A nanobody against a bacterial Fe-S oxidoreductase

Our target is a bacterial Fe-S oxidoreductase, with this sequence: MGKTEIHFPGLDQLFEVYADLERQVAELKRGAGIECLRRCTFCCATSKFVEASIFEMLPLSLHFWEEGRGQETLEKLEGIHPDAPCILLNPNVPDELSGGCSYYRFRPLVCRLFGFSATVDTNGKPSIALCAPLKELDSGVSERVNKKIRKDLSFPLMTDFSRKVAMIHPPLGEEKYPINIALWEALELVRQKIHFSKTGRRKT

We start from a nanobody of 115 residues: QVQLVESGGGLVQAGGSLRLSCAASGFPVSTRSMAWYRQAPGKEREWVAAILFYTGSTKYADSVKGRFTISRDNAKNTVYLQMNSLKPEDTAVYYCYVLGRNGYWGQGTQVTVSA

Modelled complex:
């Protein structure tokens, strides 16, 4: 694995944040009696409005370079229209993966929280933002979930998790970009690190 | 408030050169990845070049590689597109764009390359 010599500080912490997020999402789903529809592709299909930091895209970028696909992926990303769907979306992906994501285990925060995110207003009142498929299946689901999270059901906040990621690596973790752009920057960053690692003389 | 103002367009004969400027305000250009797009009459807007903020890496569409150079001057908070060896097919409105979550388009500057 040619990329095992290249690493970035904080990636273990990032996966700890992901594990905590997945745990909180699971608790919310269980407590609210909601589940994603089987084989739903909605999250991936709307990914052009889904954002991630460059830091969140580093694990996938390392994986691409490790597989020898880094350059190929960079070329596919060249000229990304701002509205382009996520390049990882593949409508023909086997249904064993949720949605059409070819690299599901490397999903950034937003892809893990989509459809189960809550916001908190200035008075501290939470409101759930369920995805459209869940709301179409059960028109009263948002109000029932809101009653529970306003009483005593735990819920994850995207802003809390975004802050946790930013604290791990502020320069790369604070700003959010459309997912294809974040991936593009992350791939180039890994490419540069490979170059400097081979020369061993100049670090930036 | 974010604002992008392009300038430097005009009429030039084939083989000539122009330099486009994109003066940014409301954010430091060193903190955002920037791109140039262009739109010819009757065509969709297409990407031309990008400069990535963290790495400084530059990327170009195949149709302009070797002829165009994107750069930035952080002190002037400005992004440039140096266009050399211009061809009639480079005729378009050129737009500066801030890549990212709150992306912004400039108003565009016309480049016309006569045969």
């Amino acid at each position: 694995m040619g990329k095992t010599e290249i690493h970035f500080p904080g990636l273990d912490q990032l996966f700890e944040v992901y594990a905590d997020l997945e745990r909180q999402v699971a608790e919310l789903k269980r407590g609210a009696g909601i589940e994603c529809l089987r084989r739903c592709t909605f999250c991936c299909a709307t990914s052009k409005f889904v954002e991630a930091s460059i830091f969140e895209m580093l694990p996938l970028s390392l994986h691409f370079w490790e597989e020898g696909r880094g350059q190929e992926t960079l070329e596919k990303l060249e000229g990304i229209h701002p509205d382009a769907p996520c390049i990882l979306l593949n409508p023909n992906v086997p249904d064993e993966l949720s949605g059409g994501c070819s690299y599901y285990r490397f999903r950034p925060l937003v892809c893990r929280l989509f459809g189960f995110s809550a916001t908190v207003d200035t008075n501290g009142k939470p409101s759930i933002a369920l995805c459209a498929p869940l709301k179409e299946l059960d028109s009263g689901v948002s109000e029932r979930v809101n009653k529970k999270i306003r009483k005593d059901l735990s819920f994850p906040l995207m802003t809390d998790f975004s802050r946790k990621v930013a604290m791990i690596h502020p320069p790369l973790g604070e700003e959010k970009y459309p997912i294809n752009i974040a991936l593009w920057e992350a791939l180039e960053l890994v490419r540069q690190k490979i170059h400097f690692s081979k020369t061993g003389r100049r670090k930036t | 408030q974010v604002q992008l103002v392009e300038s430097g367009g005009g009429l030039v004969q084939a083989g000539g050169s122009l330099r486009l400027s994109c003066a940014a305000s409301g954010f430091p250009v060193s903190t955002r990845s920037m791109a140039w797009y262009r739109q010819a009459p009757g065509k969709e807007r297409e990407w031309v070049a990008a400069i990535l903020f963290y790495t400084g890496s530059t990327k170009y569409a195949d149709s302009v590689k070797g002829r165009f150079t994107i750069s930035r001057d952080n002190a002037k908070n400005t992004v440039y597109l140096q266009m050399n060896s211009l061809k009639p097919e480079d005729t378009a409105v050129y737009y500066c764009y801030v890549l990212g979550r709150n992306g912004y388009w400039g108003q565009g500057t016309q480049v016309t390359v006569s045969a």

Every structure and binding effect here is a computed estimate, presumably reasonable but never measured. Numbering runs sequentially along each chain and follows no antibody scheme.

The site centres on a target helix bearing Ile181, Trp184, Glu185, Glu188 and Leu189, so hydrophobic and acidic side chains lie together. The nanobody's CDR2 loop covers this helix and reaches the target's Ile54, Leu172 and Tyr177, while CDR3 meets Ile181 and Lys176. Each design is made from the best so far, which we call the parent.

We begin with Ser57Asp, at a CDR2 serine that rests against the target's Glu188. This variant's predicted binding falls far below the parent's. No reliable complex emerges, and a likely reason is repulsion between the new carboxylate and that glutamate.

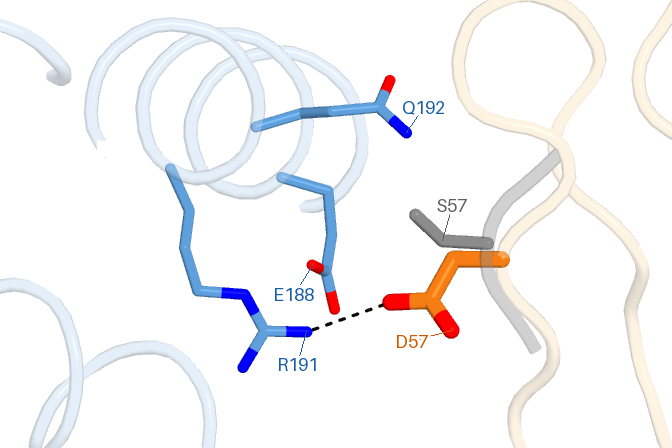
Ser57Asp, with the old side chain in gray, the new one in orange, and target residues Glu188, Arg191 and Gln192 in blue. In every panel, a dashed line is a polar contact in that particular model; the text counts only contacts that most of the models share.

Next we evaluate Tyr54Phe + Ser57Leu in CDR2, where the tyrosine touches the target's Leu172 and Leu189, and the serine its Glu188. The result is modelled as a much looser binder than the parent, with no dependable placement. Both mutations remove a hydroxyl beside a partly polar surface, which may matter, but we cannot separate their effects.

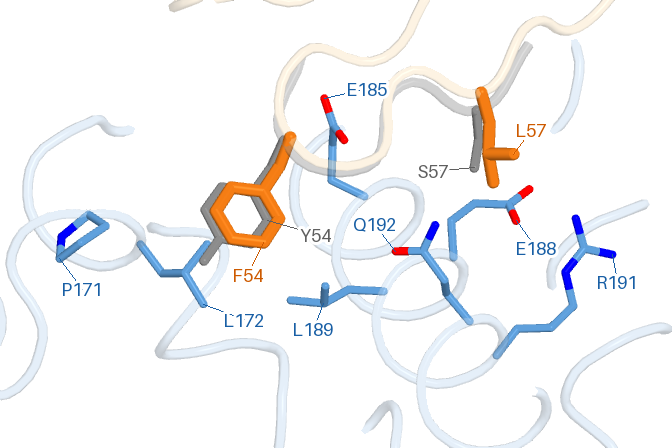
Tyr54Phe + Ser57Leu, with target residues including Leu172, Glu188 and Leu189.

Here the binder carries Phe53Asp + Ser57Arg, replacing a CDR2 ring that lies against the target's Ile54 and Tyr177, and the serine beside its Glu188. It is predicted to underperform the parent, and its position is uncertain. Arginine could in principle pair with the glutamate, but any such gain may be outweighed by losing the ring.

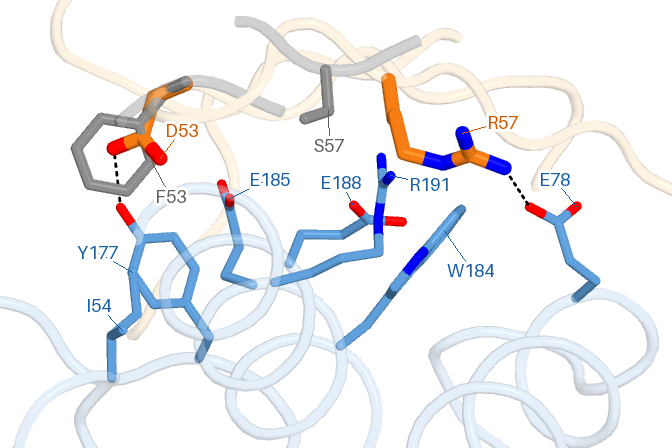
Phe53Asp + Ser57Arg, with target residues including Ile54, Tyr177 and Glu188.

Ser33Arg takes us to CDR1, where the serine just grazes the target's Glu185. The variant's computed binding is far weaker than the parent's, and no convincing arrangement is found. Although the charges are complementary, there is probably too little room for arginine.

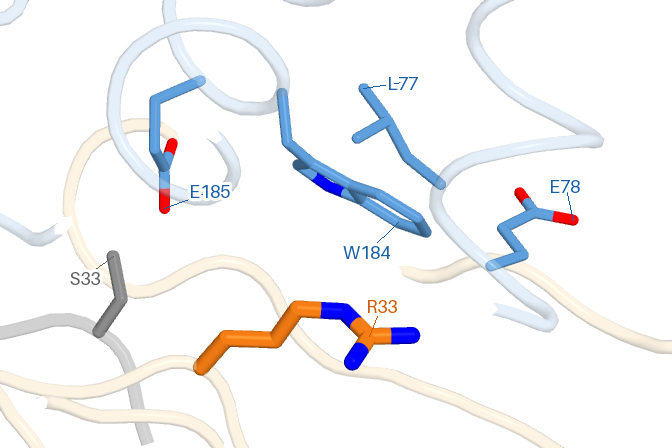
Ser33Arg, with target residues Leu77, Glu78, Trp184 and Glu185.

Now it is Ser33Lys that replaces this serine and its light contact with the target's Glu185. We get a far looser predicted binder than the parent, again without a settled position. Lysine is slimmer than arginine but still long, which suggests the same crowding.

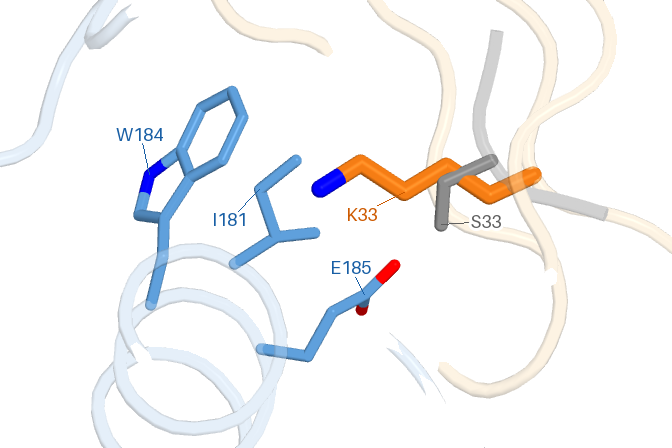
Ser33Lys, with target residues Ile181, Trp184 and Glu185.

Consider the binder carrying Phe53Leu, at the CDR2 ring that meets the target's Ile54 and Tyr177. It is expected to bind less well than the parent. Its contacts cannot be assigned with confidence, but hydrophobicity alone seems insufficient, perhaps because leucine lacks the ring's reach and flat face.

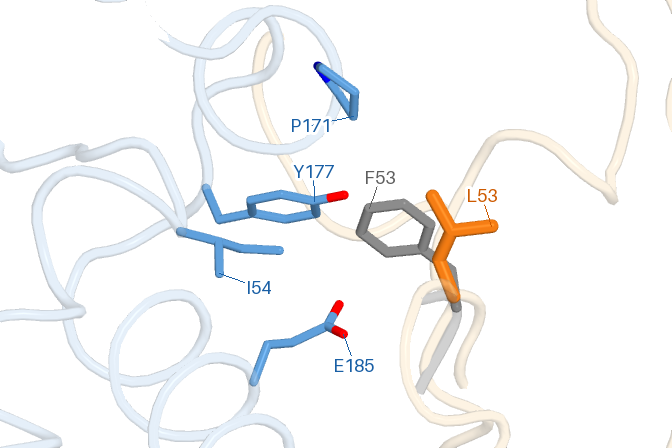
Phe53Leu, with target residues Ile54, Pro171, Tyr177 and Glu185.

Phe53Glu exchanges the same ring, beside the target's Ile54 and Tyr177, for an acid. This variant's modelled binding underperforms the parent's, and the complex is poorly defined. A carboxylate presumably pays to shed water here without restoring the nonpolar contact.

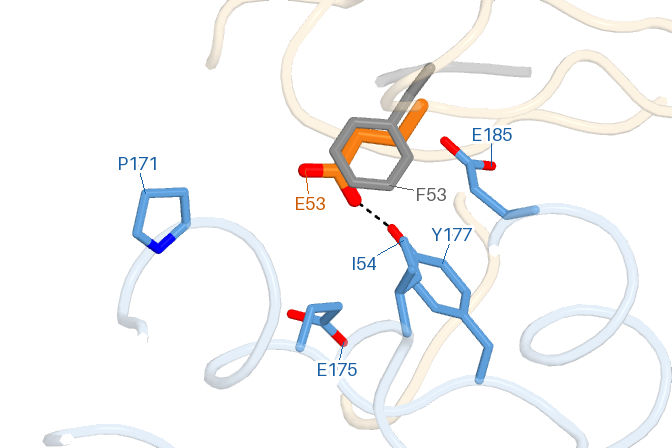
Phe53Glu, with target residues including Ile54, Tyr177 and Glu185.

In CDR3 we evaluate Arg101Tyr. The arginine lies against the target's Lys176, and their backbones share a hydrogen bond. The result is predicted to bind about as tightly as the parent, which we keep. Tyrosine only brushes the target's Glu51, Lys176, Tyr177 and Pro178, suggesting that arginine is not essential in this parent.

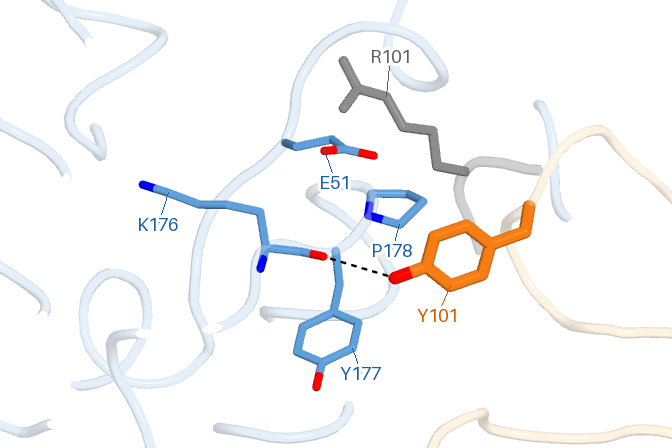
Arg101Tyr, with the old binder laid onto the new pose beside target residues Glu51, Lys176, Tyr177 and Pro178.

Here we have Leu52Tyr, at a CDR2 leucine seated against the target's Trp184 and Glu185. This binder falls far short of the parent in predicted binding and finds no clear position. The leucine probably fills a snug space against the helix that cannot take a large, rigid ring.

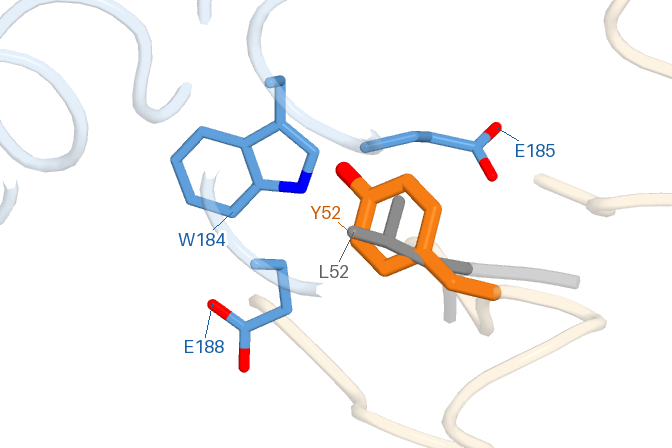
Leu52Tyr, with target residues Trp184, Glu185 and Glu188.

Leu99Phe changes a CDR3 leucine that touches the target's Ile181. The variant's predicted binding outperforms the parent's, so it becomes the new parent. Phenylalanine keeps that contact and, in this model, also reaches the target's Tyr177. The larger side chain plausibly covers more nonpolar surface.

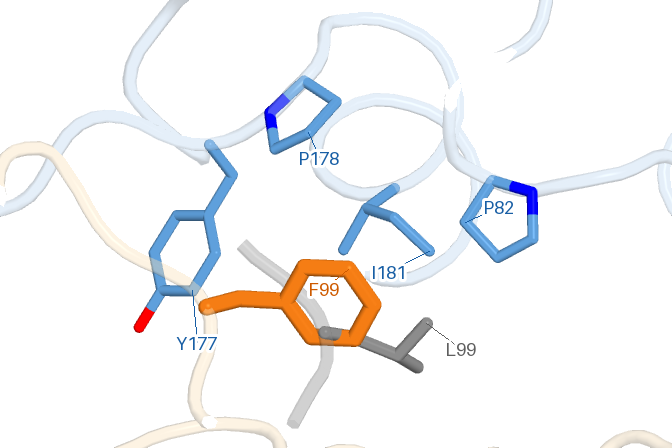
Leu99Phe, with target residues Pro82, Tyr177, Pro178 and Ile181.

Under evaluation now is Tyr54Val. This CDR2 tyrosine contacts the target's Leu172 and Leu189, while its backbone hydrogen-bonds to Glu185. The result is a tighter predicted binder than the parent, and we carry it forward with Phe99.

Valine preserves those interactions and also presses against the target's Glu185. Elsewhere, the binder's Ser57 gains a hydrogen bond to target Glu188, and its Tyr97 and Arg101 gain contacts with target Pro82 and Glu51, respectively. A salt bridge from binder Lys65 to target Glu78 disappears, as does a backbone hydrogen bond from binder Arg101 to target Glu175. The compact side chain may let the whole nanobody settle differently.

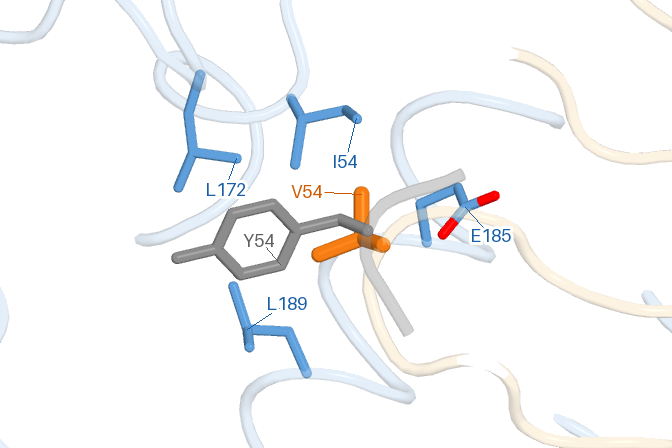
Tyr54Val, with target residues Ile54, Leu172, Glu185 and Leu189.

Here this parent receives Ser33Lys, at a CDR1 serine that now hydrogen-bonds to the target's Glu185. It is computed to bind far less well than the parent, with no trustworthy placement. Lysine presumably gives up a short hydrogen bond and crowds the space around it.

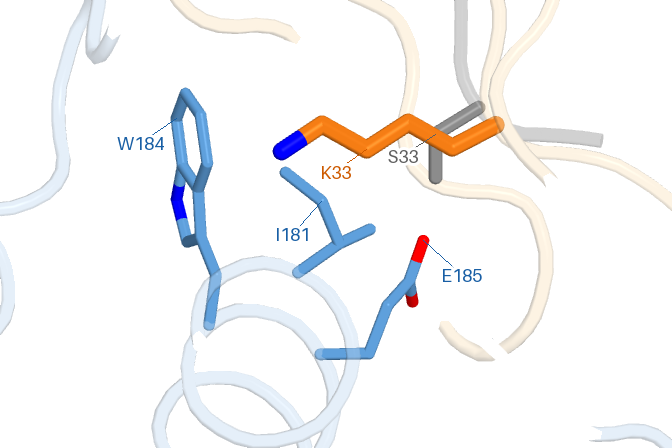
Ser33Lys in this parent, with target residues Ile181, Trp184 and Glu185.

Ala50Asp alters a CDR2 alanine lying against the target's Trp184. This variant's expected binding drops far below the parent's, and its contacts are unresolved. The likely cost is burying a larger, charged group against the indole ring.

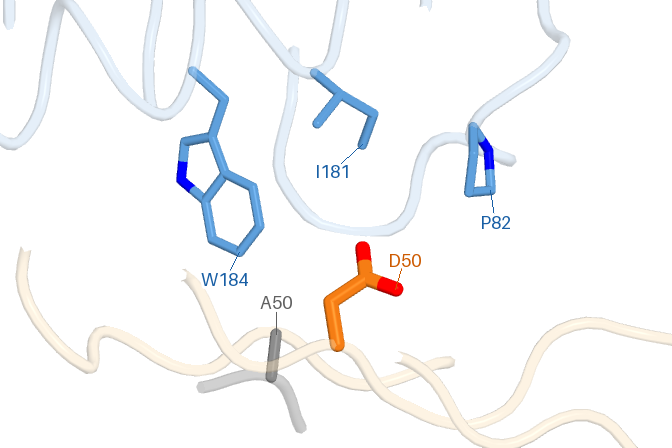
Ala50Asp, with target residues Pro82, Ile181 and Trp184.

We turn to Thr31Lys + Lys59Tyr. The CDR1 threonine only skims the target's Tyr177. The CDR2 lysine lies along the target's Trp184 and Glu188, forming a salt bridge with the latter, but also sits near its positive Arg191. The resulting binder is modelled as tighter than the parent and takes its place.

Lys31 makes a backbone hydrogen bond to target Tyr177. Tyr59 contacts the target's Glu78, Trp184 and Glu188, and hydrogen-bonds to Glu188. Tyrosine may offer broader packing while relieving repulsion between like charges, although neither mutation is tested alone, so the credit belongs to the pair.

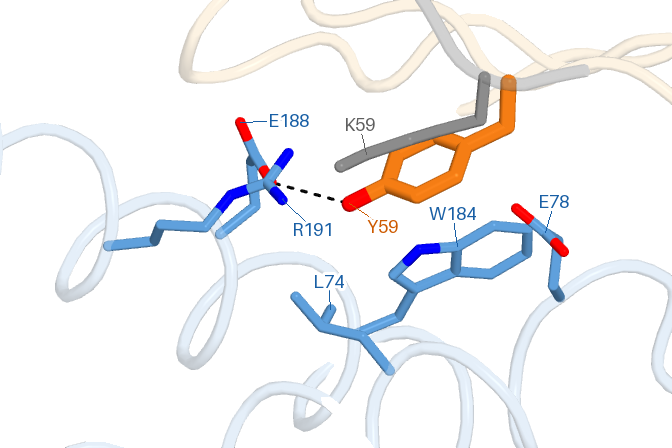
Lys59Tyr, with target residues Leu74, Glu78, Trp184, Glu188 and Arg191.

Now the binder carries Val54Gln. The CDR2 valine nestles among the target's Leu172, Glu185 and Leu189, with a backbone hydrogen bond to the glutamate. Predicted binding is far poorer than the parent's, and no reliable complex forms in the model. A longer, polar amide probably suits the two leucines badly.

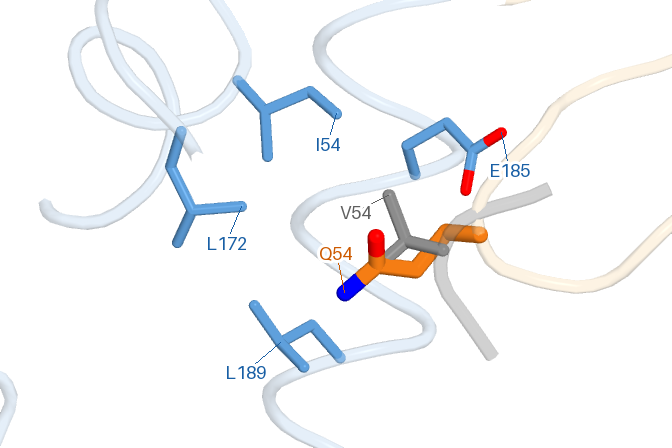
Val54Gln, with target residues Ile54, Leu172, Glu185 and Leu189.

Phe53Leu + Tyr97Phe changes two loops. In CDR2, the phenylalanine touches the target's Ile54, Tyr177 and Glu185, with a backbone hydrogen bond to the last; in CDR3, the tyrosine meets its Pro82. This variant's computed binding trails the parent's by a wide margin.

Phe97 retains the proline contact. Leu53 keeps the backbone bond, but packs against only target Tyr177. The binder's Lys31 also loses its bond to that tyrosine, and its Val54 no longer presses on target Glu185. Since Phe53Leu alone is unfavourable in the starting design, it is the likelier cause, though the missing hydroxyl at binder position 97 may contribute.

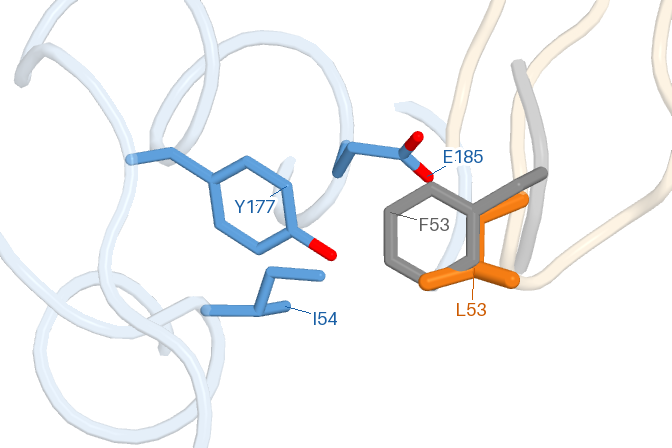
Phe53Leu, with target residues Ile54, Tyr177 and Glu185.

It is Leu52His + Phe99Val that we evaluate next. The CDR2 leucine contacts the target's Trp184, Glu185 and Glu188, and the CDR3 phenylalanine its Ile181. The result is predicted to be a much looser binder than the parent, with no well-defined placement. One mutation adds a polar ring and the other shrinks a hydrophobic side chain, so either could spoil the packing.

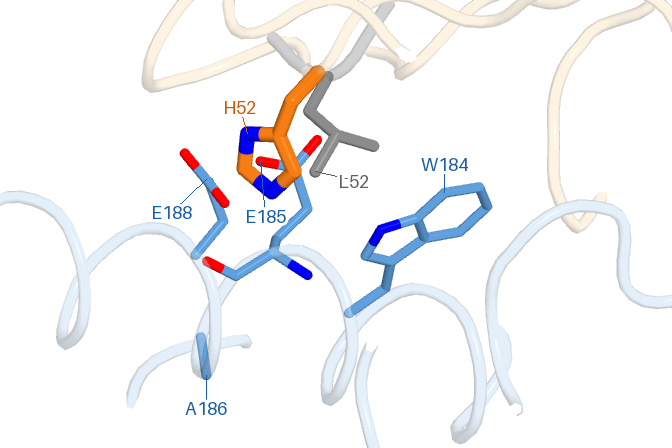
Leu52His, with the variant laid onto the earlier design's pose beside target residues Trp184, Glu185, Ala186 and Glu188.

Here we have the binder carrying Pro28Thr + Asn102Asp, in CDR1 and CDR3, where neither original residue has a persistent target contact. It roughly matches the parent in predicted binding, and the parent stays. The new residues make no lasting contact either, which may be why little changes. The binder's Tyr37 does lose its packing against target Pro82, an effect the local contacts do not explain.

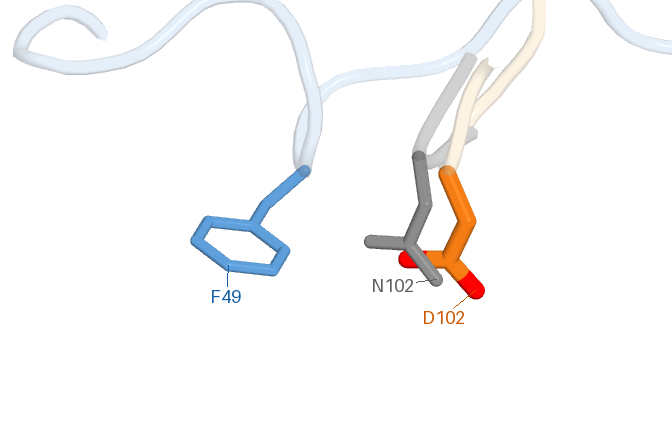
Asn102Asp, with target residue Phe49.

The best design overall is therefore Thr31Lys + Tyr54Val + Lys59Tyr + Leu99Phe. It is predicted to bind far better than the starting nanobody, and its interface is modelled with confidence.

Its sequence is: QVQLVESGGGLVQAGGSLRLSCAASGFPVSKRSMAWYRQAPGKEREWVAAILFVTGSTYYADSVKGRFTISRDNAKNTVYLQMNSLKPEDTAVYYCYVFGRNGYWGQGTQVTVSA

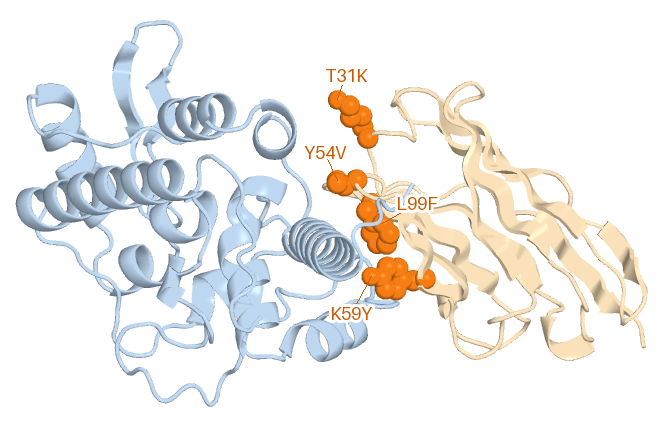
The whole final complex, with the target in pale blue, the binder in pale orange, and side chains that differ from the start as orange spheres.

So what does this target want? The predictions favor a closely fitted CDR2 with a nonpolar core. That means small Ala50 and aliphatic Leu52 against the target's Trp184, aromatic Phe53 against its Ile54 and Tyr177, and compact Val54 against its Leu172 and Leu189. In CDR3, they favor phenylalanine over leucine at position 99, beside target Ile181.

Around that core, they favor neutral hydrogen-bonding partners for the target's acids. The binder's Ser33 and the backbone at positions 53 and 54 serve target Glu185, while its Ser57 and Tyr59 serve target Glu188, with Tyr59 supported only in company with Lys31. Binder positions 28, 101 and 102 appear tolerant of the substitutions tried.

On the binder, the predictions argue against long positive side chains at 33, acids at 50, 53 or 57, tyrosine at 52, glutamine at 54, and loss of the ring at 53. Even on a site with such prominent glutamates, they favor close fit and well-placed hydrogen bonds over simply adding the opposite charge.